The glutamate is the one charged side chain in the patch of target surface described here; around it lie mostly small or greasy residues, with a few polar ones. The target is FabG, the 3-oxoacyl-[acyl-carrier-protein] reductase of an Oscillospiraceae bacterium, an enzyme of fatty acid synthesis. The binder is a 64-residue miniprotein. Structures and outcomes alike were computed by a prediction model, and no binding was measured.

Target sequence: MIGLTRALAKELGPSGITVNCVAPGVIATDMLTGLDGAALEALREETPLGRLGAPADVAGCIAFLASEAAAFLTGQVLGPNGGLVI
Starting binder sequence: PFYEFDIPVGAGAREQALSIILAVAADADDDDDGDYNYEIIVIRYRDPSGRPRLRIIIIPYRNQ

Structure prediction before any mutation:
Amino acid sequence: MIGLTRALAKELGPSGITVNCVAPGVIATDMLTGLDGAALEALREETPLGRLGAPADVAGCIAFLASEAAAFLTGQVLGPNGGLVI
Amino acid sequence: PFYEFDIPVGAGAREQALSIILAVAADADDDDDGDYNYEIIVIRYRDPSGRPRLRIIIIPYRNQ
Repeated sequence: MIGLTRALAKELGPSGITVNCVAPGVIATDMLTGLDGAALEALREETPLGRLGAPADVAGCIAFLASEAAAFLTGQVLGPNGGLVI
Repeated sequence: PFYEFDIPVGAGAREQALSIILAVAADADDDDDGDYNYEIIVIRYRDPSGRPRLRIIIIPYRNQ
């Protein structure tokens, strides 16, 4: 997916179009990961920011990429993972 | 399969993005295909009238 993001960014950049990727890793919802409580607690303990990601964390990254503050970002991957690398 | 959405860039974009993420998460609960991660391609462009828009493509994939 990183290669696709870079390829699209190169193709569409001259048209003033930015293409970026948000790769969030594990996002905690009550029902979606299929992980038991012990596994979720282990992931939380391994996360430097002390919590799992939530849908709002992902939405925040999308909103940032839509904003004028991100106008010079293209071909990039943003990983809102709290420091947890899996 | 993938999910695709198109929304205006503006003050409500964060809330619309949140709604999209929640809807995709709810839809994924009905899918028994196993564990997936998601990559989200965010494309910022202008429509024919010059207004900024956001195309959001959500792609499930398996790490294993």

That glutamate is the target's Glu68, and in the starting model the binder's Arg44 formed a salt bridge with it. Arg44 sits on the binder's second strand, which ran alongside a target strand: the backbones of binder residues Ile40, Val42 and Arg44 hydrogen-bonded with the target's Val22, Asn20 and Thr18. The binder's first helix laid Ala17, Leu18, Ile21 and Leu22 against target helix residues including Pro55, Ala59 and Ile62. Between helix and strand ran an acidic loop with few contacts. Below, "the parent sequence" means the best design so far, beginning with the starting binder.

What the Ala25Ile + Asp35Leu swap did to predicted binding, relative to the parent sequence, was improve it. Ala25, late in the first helix, and Asp35, in the loop, had both lacked steady contacts. Ile25 packed against the target's Ile27 and Thr29, and Leu35 against its Val26 and Leu35. The likely reason is that greasy side chains replaced a very small one and a charged one beside a greasy surface. The two were not tested apart, and both were carried forward.

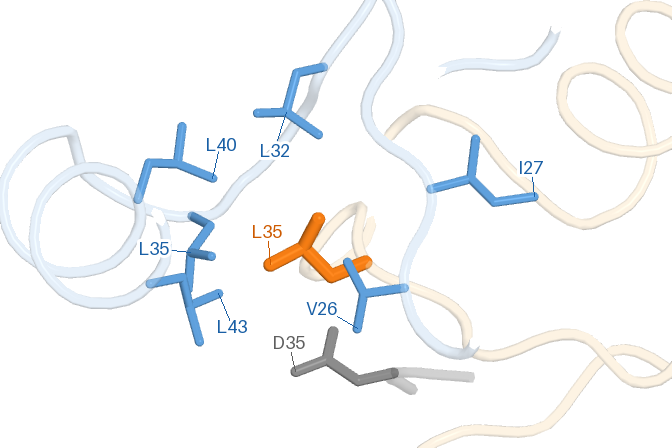
Close-up of Asp35Leu, with the old side chain gray, the new one orange and target residues including Val26 and Leu35 blue; the old binder is laid onto the new pose. Dashes in these pictures mark polar contacts in a single prediction; the description keeps to bonds found in a majority of the models.

The effect of Asp31Ser + Gly34Ala on predicted binding, judged against the parent sequence, was neutral. Both residues lie in the loop. Asp31 touched nothing steadily, and neither did Ser31; Gly34 had only grazed the target's Thr33, a contact that Ala34 did not keep. With so little contact at stake, a small response is unsurprising. The parent sequence stayed as it was.

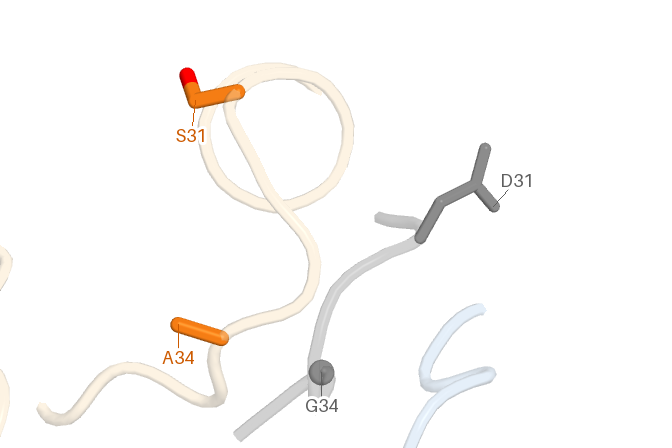
Close-up of Gly34Ala and Asp31Ser, with the old binder laid onto the new pose and no target residue close enough to be drawn.

The modelled interface with the target after Asn37Gln + Asn63Leu was plausibly as stable as before. In the parent sequence, the side chain of loop residue Asn37 hydrogen-bonded to the backbone of the target's Val26 and packed on its Gly25; Gln37 did neither. Asn63, near the binder's end, had only brushed the target's Ile86, and Leu63 made no steady contact. The contacts do not explain why losing the Asn37 bond cost so little. Neither swap was kept.

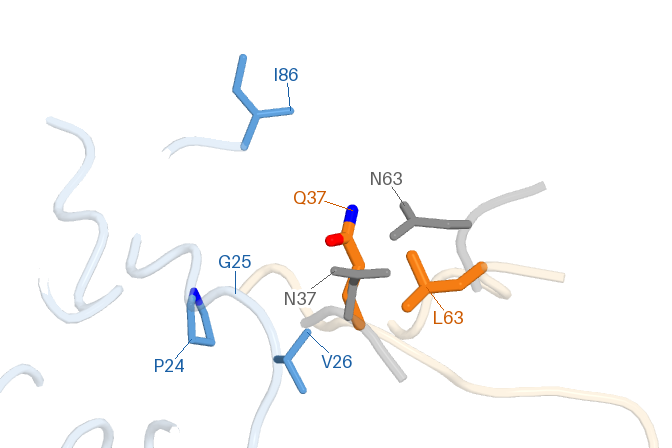
Close-up of Asn37Gln and Asn63Leu near the target's Gly25, Val26 and Ile86.

The Ile21Tyr + Ile43Arg design's engagement with the target likely faded. On the helix, Ile21 had packed against the target's Pro55, Val58 and Ala59; Tyr21 kept the first two and lost Ala59. On the second strand, Arg43 still packed on the target's Val19, as Ile43 had. Elsewhere, Leu35 lost its contacts with the target's Val26 and Leu35. Tyrosine's extra bulk may have suited the helix site poorly, but the pair does not show which swap mattered. The parent sequence was retained.

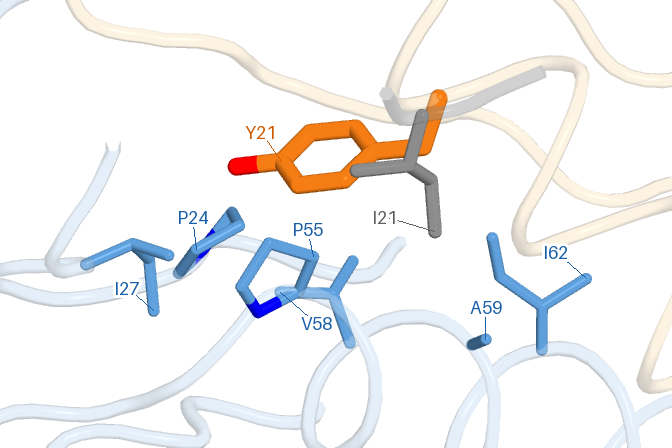
Close-up of Ile21Tyr near the target's Pro55, Val58 and Ala59.

The predicted interaction between the target and the Arg14Glu + Leu35Asp + Glu39Pro design suffered. On the helix, Glu14 actually touched more of the target than Arg14 had, reaching Ala59 and Gly60 as well as Ala63. Pro39, at the start of the second strand, still packed on the target's Met1. In the loop, however, Asp35 lost Leu35's packing on the target's Val26 and Leu35. Returning a charge to that greasy spot is a plausible part of the cost, though three swaps came together. None was carried forward.

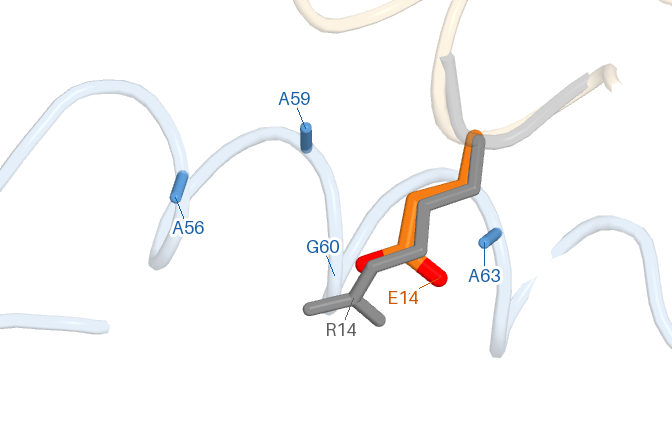
Close-up of Arg14Glu near the target's Ala59, Gly60 and Ala63.

For Ala13Leu + Tyr36His + Glu39Trp, predicted binding was higher than for the parent sequence. Glu39 had packed only on the target's Met1; Trp39 covered Met1, Cys21 and Ala23. Leu13, on the helix, grazed the target's Ala63 and Ala66, where Ala13 had made no steady contact. His36, in the loop, brushed the same target residues as Tyr36: Gly25, Val26 and Ile27. The broad, greasy face of tryptophan may account for some of the gain, but the swaps were not separated. All three joined the parent sequence.

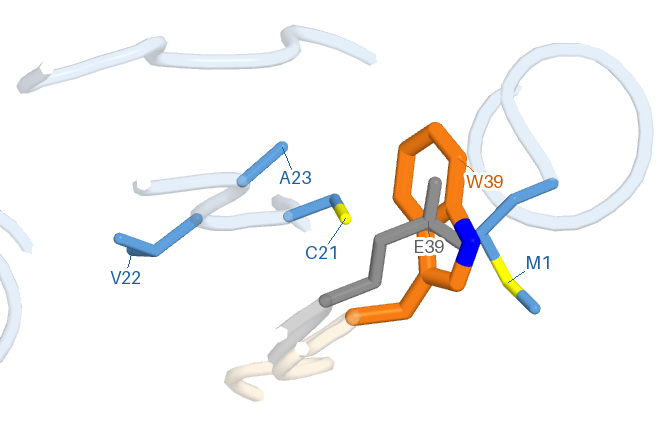
Close-up of Glu39Trp beside the target's Met1, Cys21 and Ala23.

What the Tyr38Leu swap did to predicted binding, relative to the parent sequence, was improve it. Residue 38 opens the second strand, and both side chains only grazed the target: Tyr38 at Val22, Ala23 and Pro24, and Leu38 at those three plus Gly25. Clearer changes appeared in the neighboring loop, where Gly34 gained a backbone hydrogen bond with the target's Thr29, Leu35 packed on its Ala28, and the Asn37 side chain bonded to the backbone of its Gly25. A smaller side chain may have let the loop settle closer. Leu38 was carried forward.

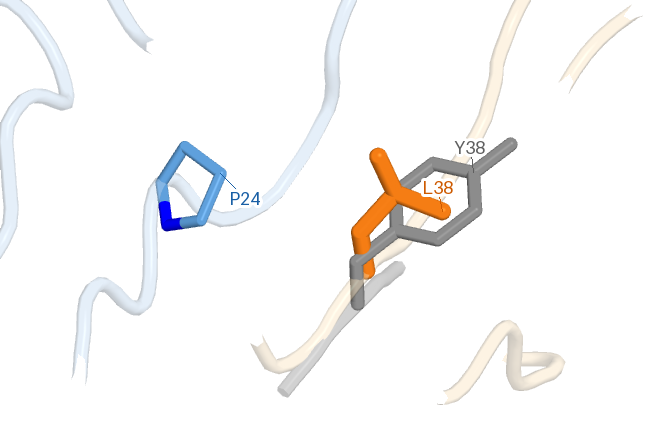
Close-up of Tyr38Leu near the target's Pro24.

The effect of Ile21His + Val42Leu + Arg44Lys on predicted binding, judged against the parent sequence, was a large reduction. Lys44 kept every listed contact of Arg44, including the salt bridge with the target's Glu68, and Leu42 kept its backbone bond with Asn20 while adding packing on Ile62. His21 still met the target's Pro55 and Val58 but exchanged Ala59 for Ile27. The polarity of histidine in a greasy setting is one possible cause, yet the contacts do not account for so large a drop. The parent sequence remained.

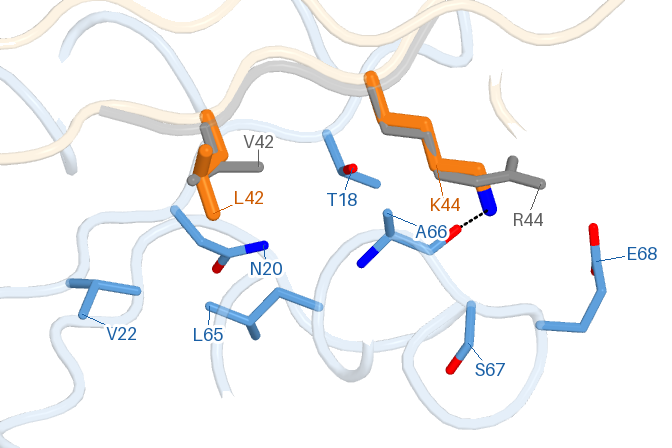
Close-up of Arg44Lys and Val42Leu near the target's Asn20, Leu65, Ala66 and Glu68.

The modelled interface with the target after Ile43Gln was plausibly as stable as before. Ile43 is on the second strand and packed on the target's Val19, and Gln43 did the same. Glutamine is polar but similar in reach, which may be why the contact survived. This swap was tested alone, so the result belongs to it. The parent sequence kept Ile43.

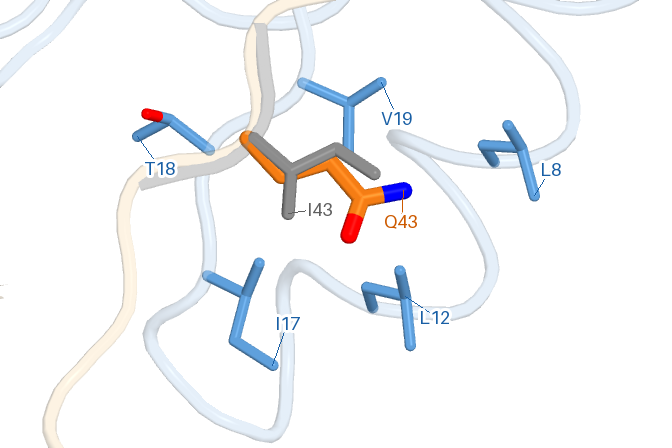
Close-up of Ile43Gln near the target's Val19.

The Ala17Leu + Asn37Met + Leu54Ile design's engagement with the target likely remained steady. On the helix, Leu17 kept Ala17's contacts with the target's Ala59 and Ile62 and added Ala63. In the loop, Met37 packed on the target's Gly25, where Asn37 had hydrogen-bonded to its backbone. Ile54, on the third strand, stayed on the target's Ala66. Added packing may have offset the lost bond, but the trio cannot prove it. None of the three was adopted.

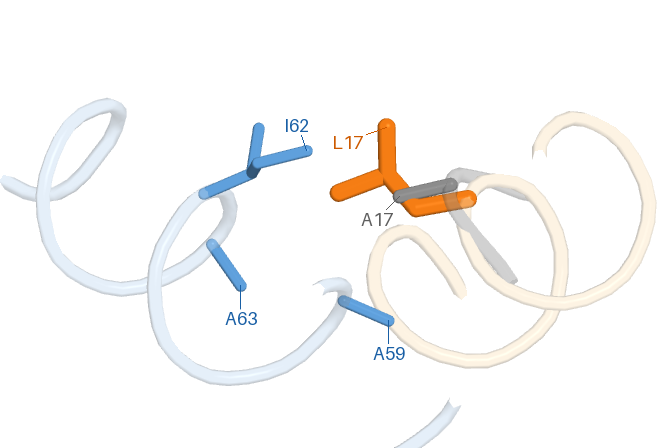
Close-up of Ala17Leu near the target's Ala59, Ile62 and Ala63.

The predicted interaction between the target and the Ala28Val design was unaffected. Residue 28 lies at the end of the first helix, and neither alanine nor valine there made a steady contact with the target. A modest increase in size away from the interface would be expected to matter little. The parent sequence retained Ala28.

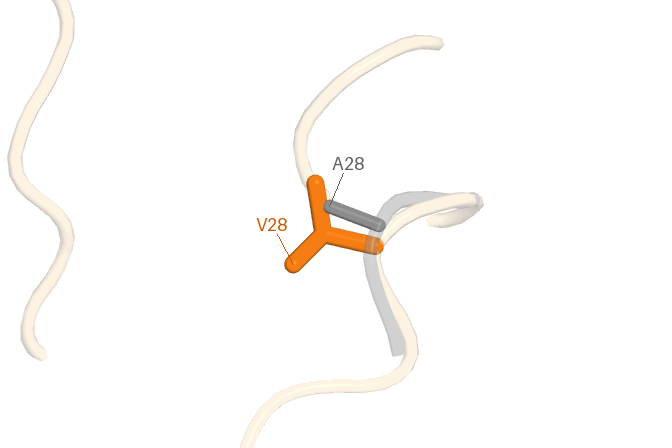
Close-up of Ala28Val, with no target residue close enough to be drawn.

For Leu35Asp + His36Tyr, predicted binding was lower than for the parent sequence. Leu35 had packed against the target's Val26, Ala28 and Leu35, and Asp35 held none of them. His36 had formed a backbone hydrogen bond with the target's Ile27 and packed on Thr29, while Tyr36 only brushed Thr29. The backbone bond between Gly34 and Thr29 also disappeared. A charged side chain facing greasy neighbors fits this loss, although the part played by Tyr36 is unresolved. Both swaps were dropped.

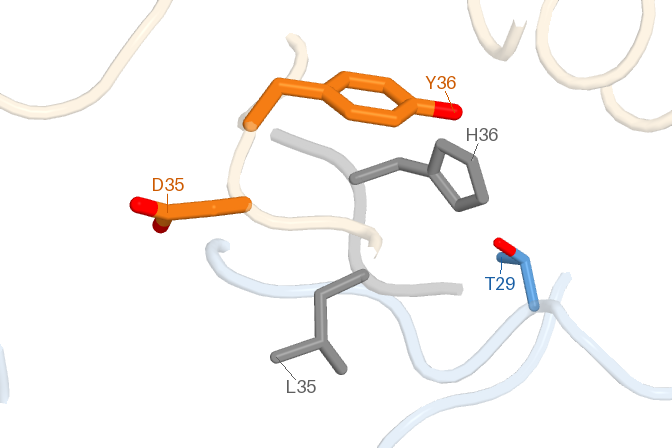
Close-up of Leu35Asp and His36Tyr near the target's Thr29, with the old binder laid onto the new pose.

What the Leu18Pro + His36Tyr + Leu38Phe swap did to predicted binding, relative to the parent sequence, was reduce it sharply. Within the helix, Pro18 lost the target's Pro55, kept Ala56 and picked up Ala59. Tyr36 lost the backbone bond with the target's Ile27, while Phe38 packed more firmly on Pro24. Proline tends to disrupt helices, which may have contributed, but the swaps were not separated. The parent sequence was unchanged.

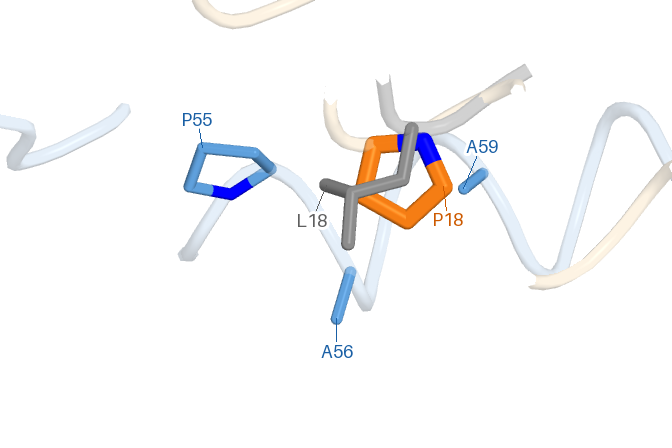
Close-up of Leu18Pro near the target's Pro55, Ala56 and Ala59.

The effect of His36Tyr + Tyr61Ile on predicted binding, judged against the parent sequence, was a reduction. This time Tyr36 preserved both the backbone hydrogen bond with the target's Ile27 and the packing on Thr29. Tyr61, in a loop near the binder's end, had merely grazed the target's Gly25, and Ile61 made no steady contact. Asn37 traded its side-chain bond to the backbone of Gly25 for packing on that residue. These contacts give no clear reason for the result. Neither swap was kept.

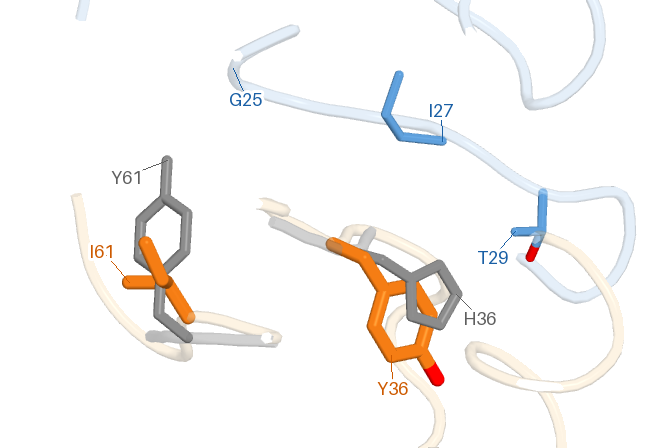
Close-up of His36Tyr and Tyr61Ile near the target's Gly25, Ile27 and Thr29.

The modelled interface with the target after Ile25Gln was plausibly less stable. Gln25 still packed on the target's Thr29, as Ile25 had, but other contacts slipped: Arg14 and Ile21 both lost Ala59, and Asn37 lost its bond to the backbone of Gly25. Glutamine's polarity probably suits this greasy stretch less well than isoleucine. As a lone swap, it ties the loss to residue 25. Ile25 stayed in the parent sequence.

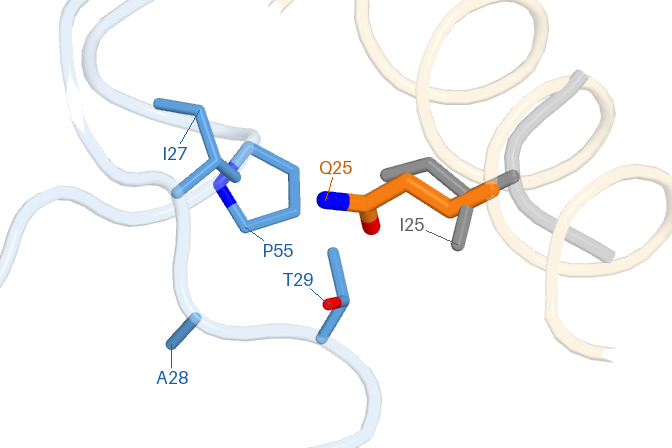
Close-up of Ile25Gln near the target's Ile27, Thr29 and Pro55.

The Asn37Asp + Arg44Asn design's engagement with the target likely faded. Asn44 held the backbone hydrogen bond with the target's Thr18 but lost everything the Arg44 side chain had supplied: the salt bridge with Glu68, the bond to the backbone of Ala66 and the packing there. Asp37 only grazed Gly25 and Val26. Losing the positive charge opposite Glu68 is a likely contributor, though Asp37 may share the blame. The parent sequence was retained.

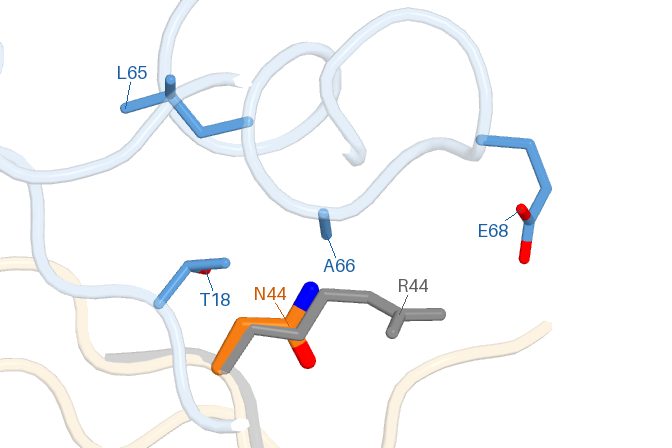
Close-up of Arg44Asn near the target's Thr18, Ala66 and Glu68.

The predicted interaction between the target and the Gly34Met + Trp39Tyr + Ile40Lys design suffered badly. The binder was modelled in a different pose, and all three positions lost their contacts: Gly34 its backbone bonds with the target's Thr29 and Met31, Trp39 its packing on Met1 and Ala23, and Ile40 its backbone bond and packing at Val22. A charged lysine in place of a greasy residue on the pairing strand may have helped to dislodge it, but the three effects cannot be divided. None was adopted.

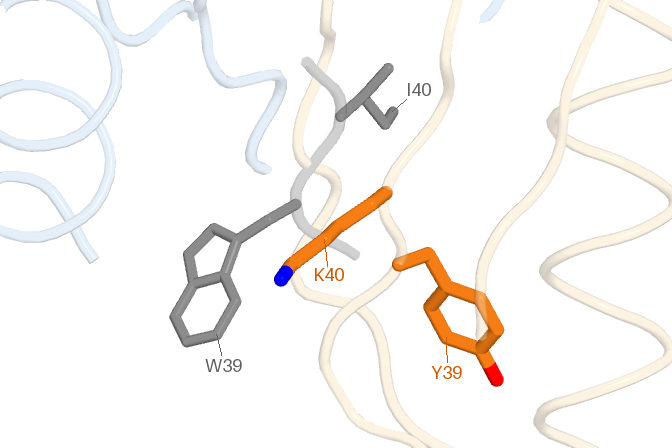
Close-up of Ile40Lys and Trp39Tyr, with the old binder laid onto the new pose and no target residue close enough to be drawn.

The best design overall was therefore the one completed by Tyr38Leu. It carries Ala13Leu, Ala25Ile, Asp35Leu, Tyr36His, Tyr38Leu and Glu39Trp, and its predicted binding was far better than that of the starting binder.

Best binder sequence: PFYEFDIPVGAGLREQALSIILAVIADADDDDDGLHNLWIIVIRYRDPSGRPRLRIIIIPYRNQ

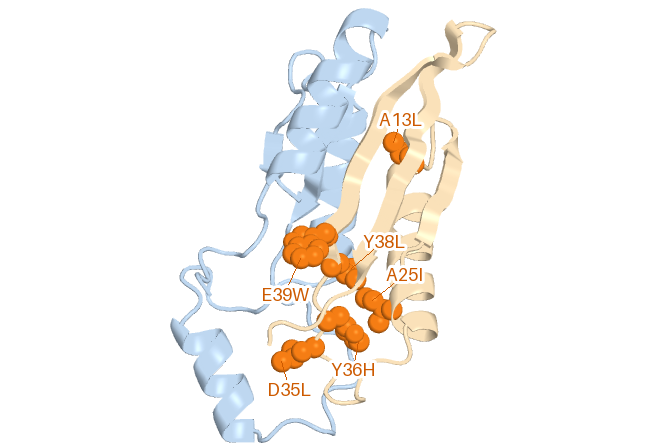
The whole final complex, with the target pale blue, the binder pale orange and the side chains that differ from the start shown as orange spheres.

The predictions favor a binder that pairs its second strand with target residues Thr18 to Val22, lays a greasy helix face over Pro55 to Ile62, and closes the loop over Val26 to Thr29. The clearest single-swap evidence supports isoleucine over glutamine at binder position 25 and leucine over tyrosine at 38. Leucine at 35 is also favored: it arrived with a gain, and aspartate there accompanied a loss in two combinations. Tryptophan at 39 and histidine at 36 have similar but unseparated support.

Arg44 is worth keeping opposite the target's Glu68, with the caution that both replacements came with other swaps and that lysine preserved the contacts in a much weaker design. Ile21, Leu18 and Ile40 are best left greasy, since their polar or proline replacements appeared only in losing combinations. Other positions look more forgiving. Glutamine was tolerated at 43, valine at 28, and glutamine or methionine at 37 within neutral combinations. What the predictions advise against is placing charge in the greasy loop contact at 35, and risking proline in the helix or lysine at position 40 of the pairing strand, though those last two were never tested alone.